Our starting design is a nanobody of 119 residues, modelled with all three CDR loops against a PilT protein-like protein from Methanospirillum.

The target sequence is: MNIFIDSNILIFANLGDSPEYPIVRSIIHDYVENDARFIINSIIVSEVHYKLRKFLGSEESEKRMIKILNSSHITYLPIDNSTILRAIGLSNRQNVMTNDAIIGQHALDVESDGILTDNYRDFKKIPELHVIGIC

The starting nanobody is: QVQLVESGGGLVQPGGSLRLSCAASGSTGKLIVMGWYRQAPGEQRESVASMTDYGDTYYADSVKGRFTISRDNAKNTVALQMNSLKPEDTAVYYCHAVVFKNGLAYHYWGQGTQVTVSS

This is the structural model for those sequences.
């Protein structure tokens, strides 16, 4: 399985300071045990680094981002122009916030198996997208 | 449908100890997390401690070093050992469980048990 992993899921897993941490860790653990791969893109990377930098500072956040990007279970995929154009349309038609629309459209365009997110309600607005929710 | 039954609440003096227990029944999926929340009058419900089915834990900062969570997966039970209790620990404590099934996490709550820390 190839599953997009939303920014907040990675943040919860890396900081460990919230009640979502054990839920996120358990779900990630189960998918990894079943040979799943997690997909991230530039939007996800940007959002994760912004938060980790705020909480951990520049040096530690860089170390964490390098670890994430080098993980054998994580694949980075670039976003192309056609995905962005489709995401803008999707955002307007389904009333989905810009970053979520780009992430969700990218998950559709690369024919992924879905997205793991803490924002089930918003991603479920995206037609044909399989959403794996933590609540 | 998961049903959660708590026990072990009560009245205790500051510095004392209590042990809360919770049993889950009726699960049709994996109980990926079991734990405890609490709510004091006029406050929002807050997470206290939780544990995954493979032993990873979370503790609120206010209870670290004083509370210990434990879990028996074979019996689907979770316990909270509460030591060095303070008046600010006074709250209704709710058992919490999470089942992951068909790509969704389902959250279940017990009825709550009162813990009162007072002289």
């Amino acid at each position: 399985m190839n599953i997009f992993i939303d920014s907040n899921i990675l943040i919860f897993a890396n900081l460990g300071d919230s009640p979502e941490y054990p839920i996120v860790r358990s779900i990630i653990h189960d998918y990894v045990e079943n040979d799943a791969r997690f997909i991230i893109n530039s939007i996800i990377v940007s959002e994760v680094h912004y938060k980790l930098r705020k909480f951990l500072g520049s040096e530690e956040s860089e170390k964490r981002m390098i670890k994430i990007l080098n993980s054998s279970h994580i694949t980075y995929l670039p976003i192309d122009n056609s995905t962005i154009l489709r995401a803008i349309g999707l955002s307007n038609r389904q009333n989905v916030m810009t970053n979520d629309a780009i992430i969700g459209q990218h998950a559709l365009d690369v024919e992924s198996d879905g997205i793991l997110t803490d924002n089930y309600r918003d991603f479920k607005k995206i037609p044909e997208l399989h959403v794996i929710g933590i609540c | 449908q998961v049903q959660l039954v708590e026990s072990g609440g009560g009245l205790v003096q500051p510095g004392g100890s209590l042990r809360l227990s919770c049993a889950a029944s009726g699960s049709t999926g994996k109980l990926i997390v079991m734990g405890w929340y609490r709510q004091a009058p006029g406050e929002q419900r807050e997470s206290v401690a939780s544990m995954t089915d493979y032993g990873d834990t979370y503790y609120a900062d206010s209870v670290k070093g004083r509370f210990t969570i434990s879990r028996d997966n074979a019996k689907n039970t979770v316990a909270l050992q509460m030591n060095s209790l303070k008046p600010e620990d006074t709250a209704v404590y709710y058992c919490h469980a999470v089942v992951f099934k068909n790509g969704l996490a389902y959250h279940y709550w017990g009825q709550g048990t009162q813990v009162t820390v007072s002289s």

Numbering runs sequentially along each chain and follows no antibody scheme. CDR1 and CDR2 lie along the target helix that includes Pro22, Ile23, Arg25, Ser26, Ile27 and Asp30, and CDR2 reaches the loop just before it. CDR3 touches the same helix and follows the target's C-terminal stretch, from Ile132 to Cys135. Every structure and every effect on binding here is a model's presumably sensible estimate, with nothing measured. Each variant carries one swap and is compared with the incumbent, the best design up to that point.

We begin in CDR2 with aspartate 56 to tryptophan. The aspartate forms a salt bridge with the target's Arg25. This swap is predicted to destabilize the complex severely. The indole rests against the target's Tyr21, Pro22 and Arg25, but that extra surface apparently cannot make up for the lost charge pair.

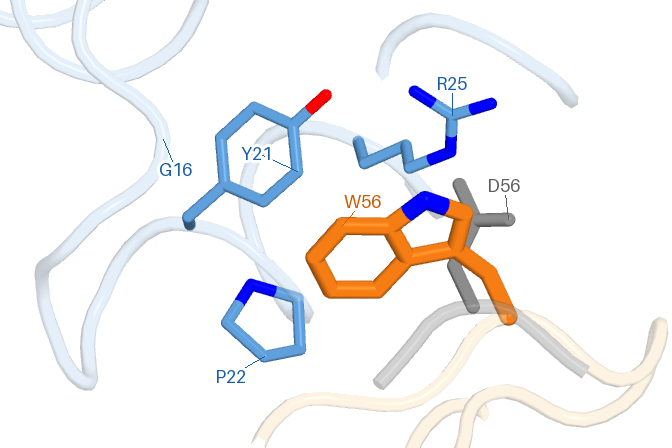
Aspartate 56 to tryptophan, with the old side chain in gray, the new one in orange, and the target's Gly16, Tyr21, Pro22 and Arg25 in blue. Here and below, any dashes link polar atoms that lie close in one sampled model; the discussion ignores those that don't recur across predictions.

In CDR1, we have isoleucine 32 to valine, where the isoleucine leans on the target's Ser26 and Ile27. The model predicts a large destabilization. Valine only grazes Ser26, the binder shifts, and several other contacts go, including the salt bridge from its Lys30 to the target's Asp30. One methyl group seems to help seat the whole loop on the helix.

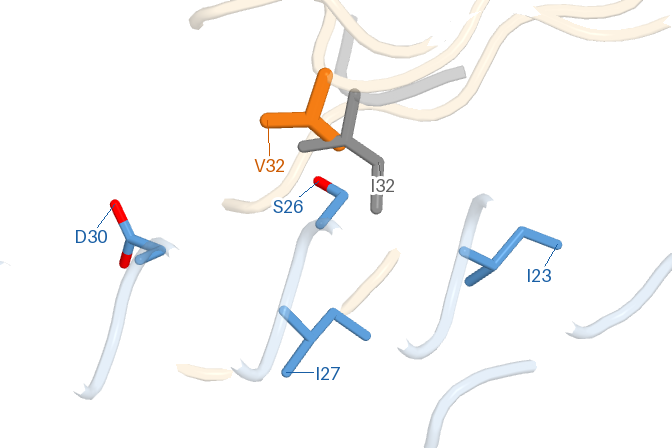
Isoleucine 32 to valine, near the target's Ile23, Ser26, Ile27 and Asp30.

Phenylalanine 100 to aspartate alters a CDR3 residue that nestles among the target's Ile27, Tyr31 and Ile132. The variant is predicted to be far less stable as a complex. The model cannot place it reliably, so we have no new contacts to read. A carboxylate is costly to strip of water and would presumably be a poor partner for this hydrophobic patch.

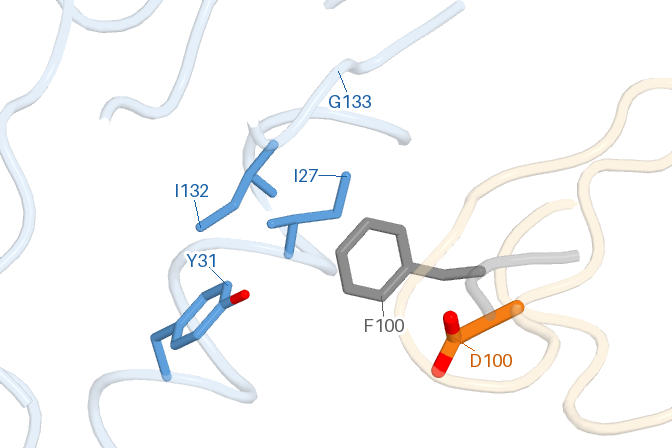
Phenylalanine 100 to aspartate, with the variant laid onto the earlier pose beside the target's Ile27, Tyr31, Ile132 and Gly133.

Next comes threonine 28 to serine, at a CDR1 position with no lasting hold on the target. Predicted stability stays about the same. Serine also stays clear of the interface, which probably explains the indifference. The binder's His107 loses its contact with the target's Cys135, at no evident cost.

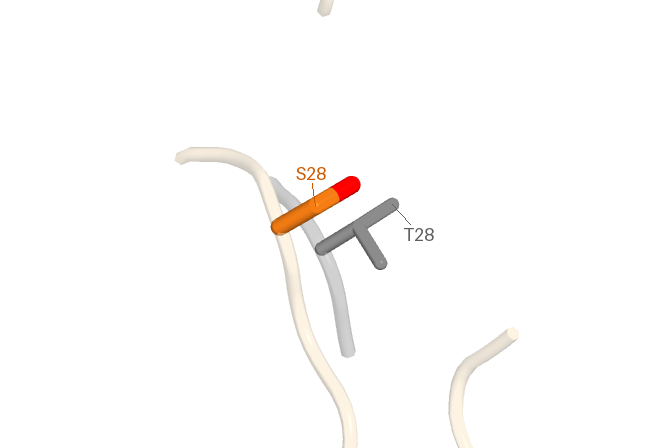
Threonine 28 to serine, with no target residue close enough to be drawn.

Serine 50 to histidine concerns a CDR2 residue that just brushes the target's Pro22. Here the swap is predicted to destabilize the complex greatly. Histidine makes fuller contact with Pro22, while the binder's Asp53 ends up near the target's Asp30. Crowding by the ring, repulsion between the two carboxylates, or both could be responsible.

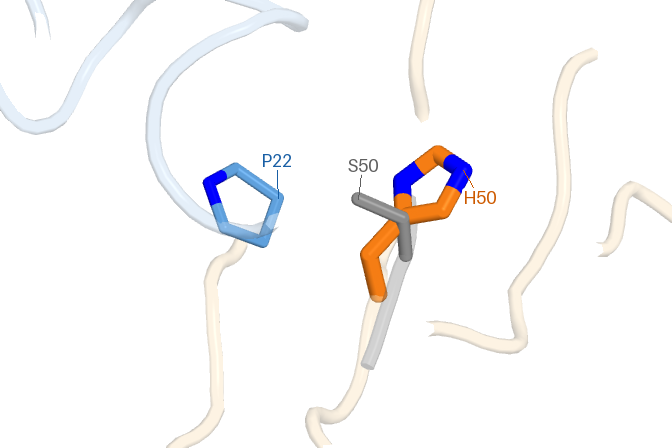
Serine 50 to histidine, beside the target's Pro22.

Back in CDR3, consider glycine 103 to leucine. The glycine's main chain hydrogen-bonds to that of the target's Gly133. The prediction is a destabilized complex. The nanobody adopts a different pose, with the leucine against the target's Leu77 and Val110. A branched, wholly nonpolar side chain may fit poorly at the original site.

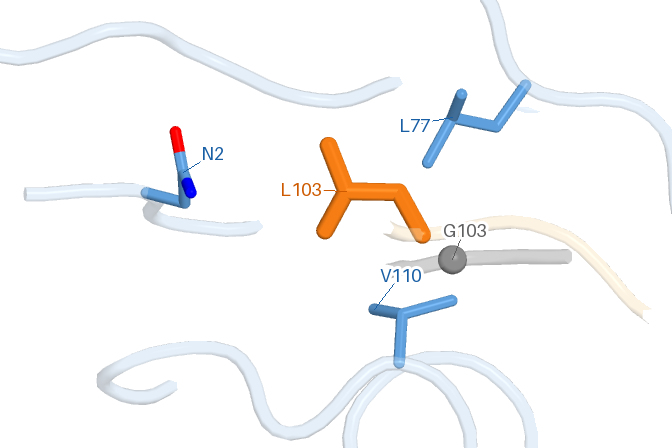
Glycine 103 to leucine, with the old binder laid onto the new pose near the target's Asn2, Leu77 and Val110.

Glycine 103 to asparagine starts from the same backbone bond to Gly133. It is predicted to leave stability essentially unchanged. Asparagine keeps that bond, hydrogen-bonds to the target's Tyr31 and His130, and touches Ile132. The binder's Leu104 also reaches Gly133, but its Phe100 loses contact with Tyr31, so gains and losses may cancel.

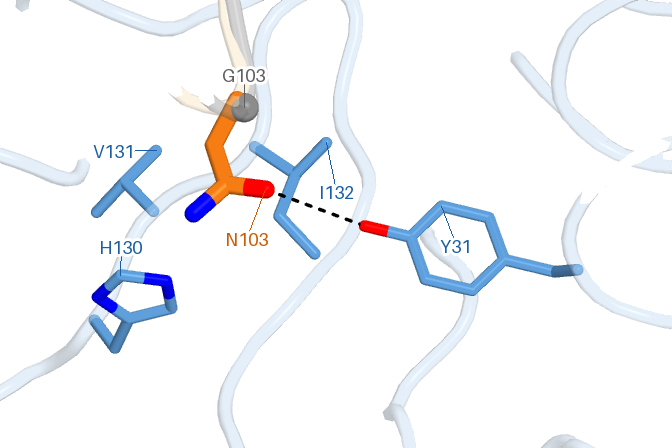
Glycine 103 to asparagine, among the target's Tyr31, His130, Val131 and Ile132.

Now take tyrosine 58 to methionine in CDR2. The tyrosine spreads across the target's Asp17, Ser18, Pro19 and Pro22. We see a predicted drop in the stability of the complex. Methionine retains only Asp17 and Pro22, and the salt bridge from the binder's Asp56 to Arg25 disappears. A flexible chain probably covers this loop less well than a flat ring.

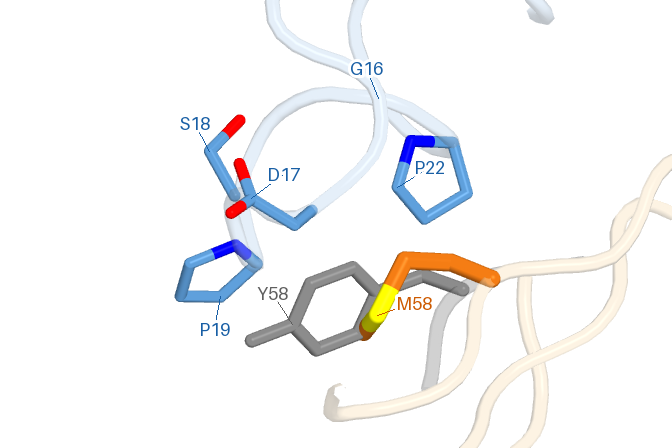
Tyrosine 58 to methionine, against the target's Gly16, Asp17, Ser18, Pro19 and Pro22.

With valine 33 to phenylalanine, we change a CDR1 residue that sits against the target's Pro22 and Ile23. A sharp destabilization is predicted. No dependable arrangement of the two proteins emerges. Both side chains are hydrophobic, so the likely trouble is size, with too little room for a ring against the helix.

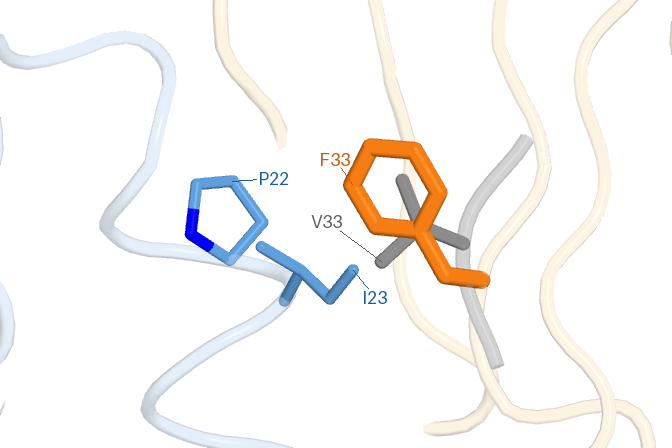
Valine 33 to phenylalanine, by the target's Pro22 and Ile23.

Leucine 104 to glutamine replaces a CDR3 residue that rests on the target's Tyr120. The complex is predicted to be about as stable as before. Glutamine skims the target's Tyr120, Val131 and Gly133, and the binder's Gly103 and Ala105 both lose their backbone bonds to Gly133. The contacts do not explain why those losses cost so little.

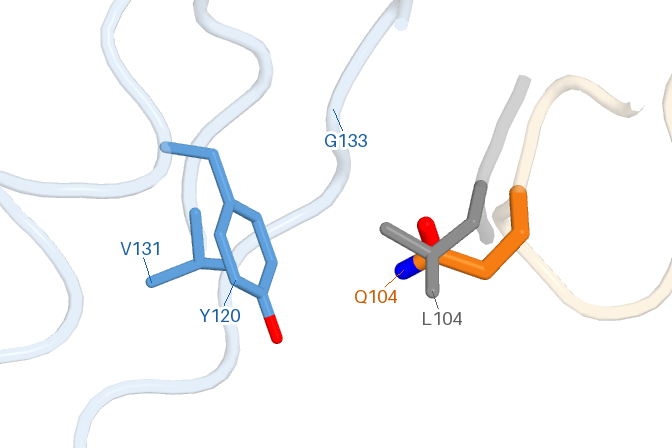
Leucine 104 to glutamine, near the target's Tyr120, Val131 and Gly133.

One position along is alanine 105 to leucine. The alanine shares a backbone hydrogen bond with the target's Gly133 and touches Ile134. This variant is predicted to destabilize the complex. Leucine reaches the target's Ile23, Ile27 and Ile134, but the backbone bonds from binder positions 103 and 105 are gone. The binder's Ile32 also leaves Ile27, and its Leu104 leaves Tyr120. The added bulk seems to push its neighbours out of place.

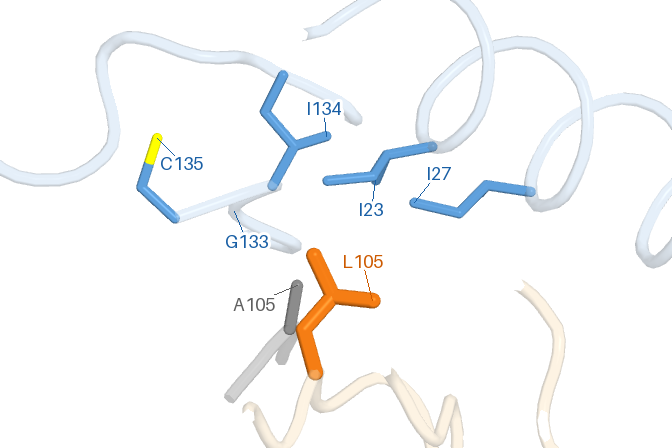
Alanine 105 to leucine, among the target's Ile23, Ile27, Gly133, Ile134 and Cys135.

Leucine 104 to valine shortens the side chain that meets the target's Tyr120. The model expects little change in stability. Valine makes no consistent contact, suggesting that this side chain contributes little. Elsewhere, the binder's Lys30 loses its salt bridge, and its Ile32 and Tyr54 each lose a contact with the helix, with no apparent penalty.

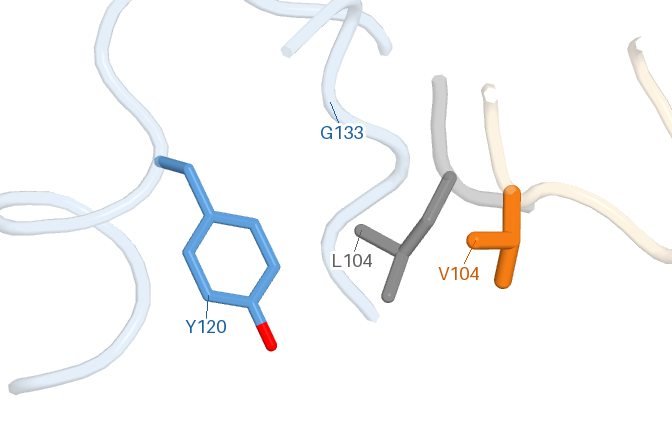
Leucine 104 to valine, with the target's Tyr120 and Gly133.

Tyrosine 58 to asparagine returns us to the ring covering the target's Asp17, Ser18, Pro19 and Pro22. The swap is predicted to be strongly destabilizing. Asparagine hydrogen-bonds to the backbone of the target's Gly16 but gives up the ring's coverage. The binder's framework Ser47 leaves Pro19, and the Asp56 salt bridge again breaks. Together with methionine, this suggests that the less of the loop this position covers, the more the complex suffers.

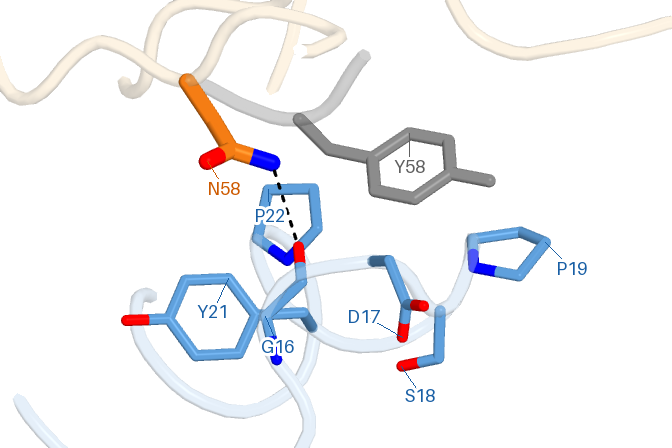
Tyrosine 58 to asparagine, beside target residues Gly16 to Pro19, Tyr21 and Pro22.

Glycine 103 to serine revisits the residue whose backbone pairs with the target's Gly133. It is predicted to stabilize the complex, and this variant becomes the incumbent. Serine keeps the backbone bond, hydrogen-bonds to the target's His130 and touches Ile132, while the binder's Leu104 gains contact with Gly133. Small and polar seems to be the fit: serine collects much of what asparagine did with no contacts lost, and it avoids the change of pose seen with leucine.

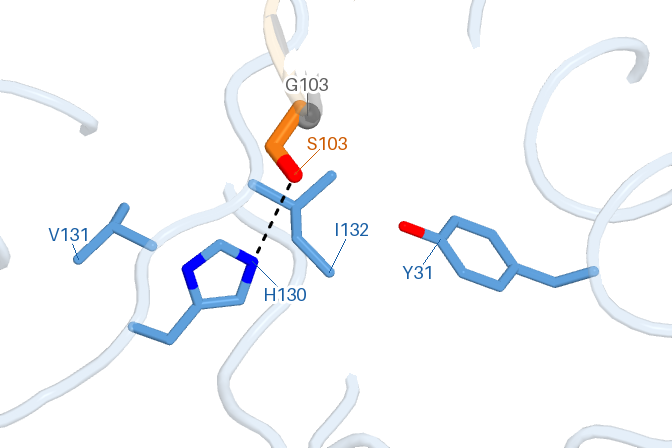
Glycine 103 to serine, among the target's Tyr31, His130, Val131 and Ile132.

With Ser103 in place, we turn to aspartate 53 to asparagine in CDR2. The aspartate makes only glancing contact with the target's Ser26. The prediction is a more stable complex, so this swap is also carried forward. Asparagine hydrogen-bonds to Ser26. Next door, the binder's Tyr54 trades its bond to the backbone of Arg25 for bonds to the target's His29 and Asp30. Removing a negative charge may make it easier for the loop to settle near Asp30.

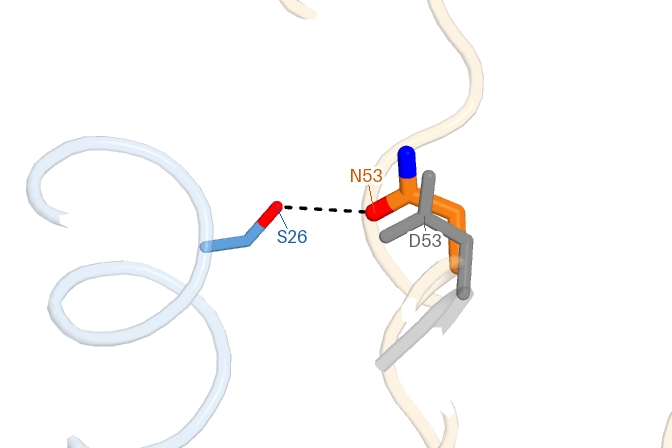
Aspartate 53 to asparagine, beside the target's Ser26.

Threonine 52 to serine changes the adjacent residue, which in the incumbent touches the target's Pro22 and Ser26. This is predicted to stabilize the complex further, giving us a new incumbent. Serine keeps only the Pro22 contact, so the contacts offer no clear explanation. Shedding a methyl group might relieve crowding against the helix.

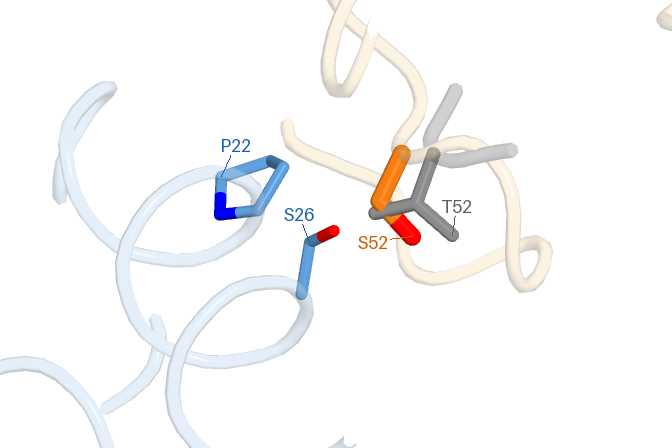
Threonine 52 to serine, near the target's Pro22 and Ser26.

On this background we try leucine 104 to glutamine again, with the leucine now touching both the target's Tyr120 and Gly133. Predicted stability holds roughly level, and the incumbent stays. Glutamine lies against Tyr120 and hydrogen-bonds to the backbone of the target's Val131. All three variants here suggest a tolerant position.

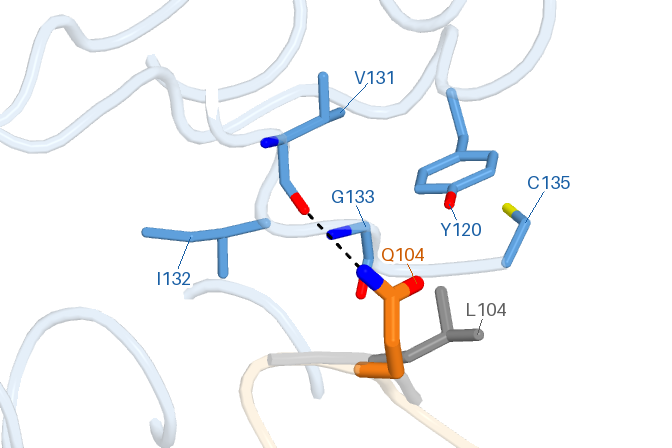
Leucine 104 to glutamine in the updated binder, near the target's Tyr120, Val131, Ile132, Gly133 and Cys135.

The best design overall therefore combines threonine 52 to serine, aspartate 53 to asparagine and glycine 103 to serine. It is predicted to form a much more stable complex than the starting nanobody, and the model is confident in its interface.

Its sequence is: QVQLVESGGGLVQPGGSLRLSCAASGSTGKLIVMGWYRQAPGEQRESVASMSNYGDTYYADSVKGRFTISRDNAKNTVALQMNSLKPEDTAVYYCHAVVFKNSLAYHYWGQGTQVTVSS

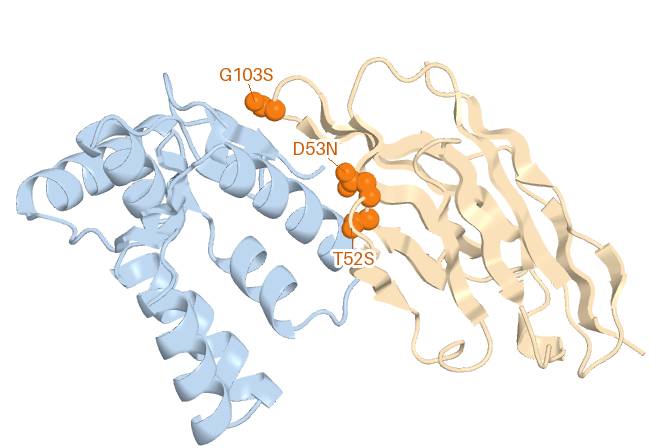
The whole final complex, with the target in pale blue, the binder in pale orange, and the side chains that differ from the start as orange spheres.

So what does this target want from a binder? Along its helix, the predictions favor closely fitted hydrophobic side chains: isoleucine at binder position 32 against Ser26 and Ile27, valine at 33 against Pro22 and Ile23, and phenylalanine at 100 between Ile27 and Ile132. In CDR2, they favor a broad aromatic ring at 58 over the target's Asp17, Ser18, Pro19 and Pro22, and an acid at 56 for Arg25. Serines suit 50 and 52, and a neutral amide suits 53, facing Ser26, with the binder's Tyr54 reaching His29 and Asp30.

At the target's C-terminal stretch, the predictions favor small residues that pair their backbones with Gly133: serine at binder position 103, where it also reaches His130, and alanine at 105. Positions 28 and 104 tolerate the swaps tried. The things to avoid are added bulk at 33, 50 and 105, leucine at 103, a negative charge at 100, a shorter side chain at 32, and giving up the ring at 58 or the charge at 56. In these models, new contacts tend to help only when the surrounding fit survives.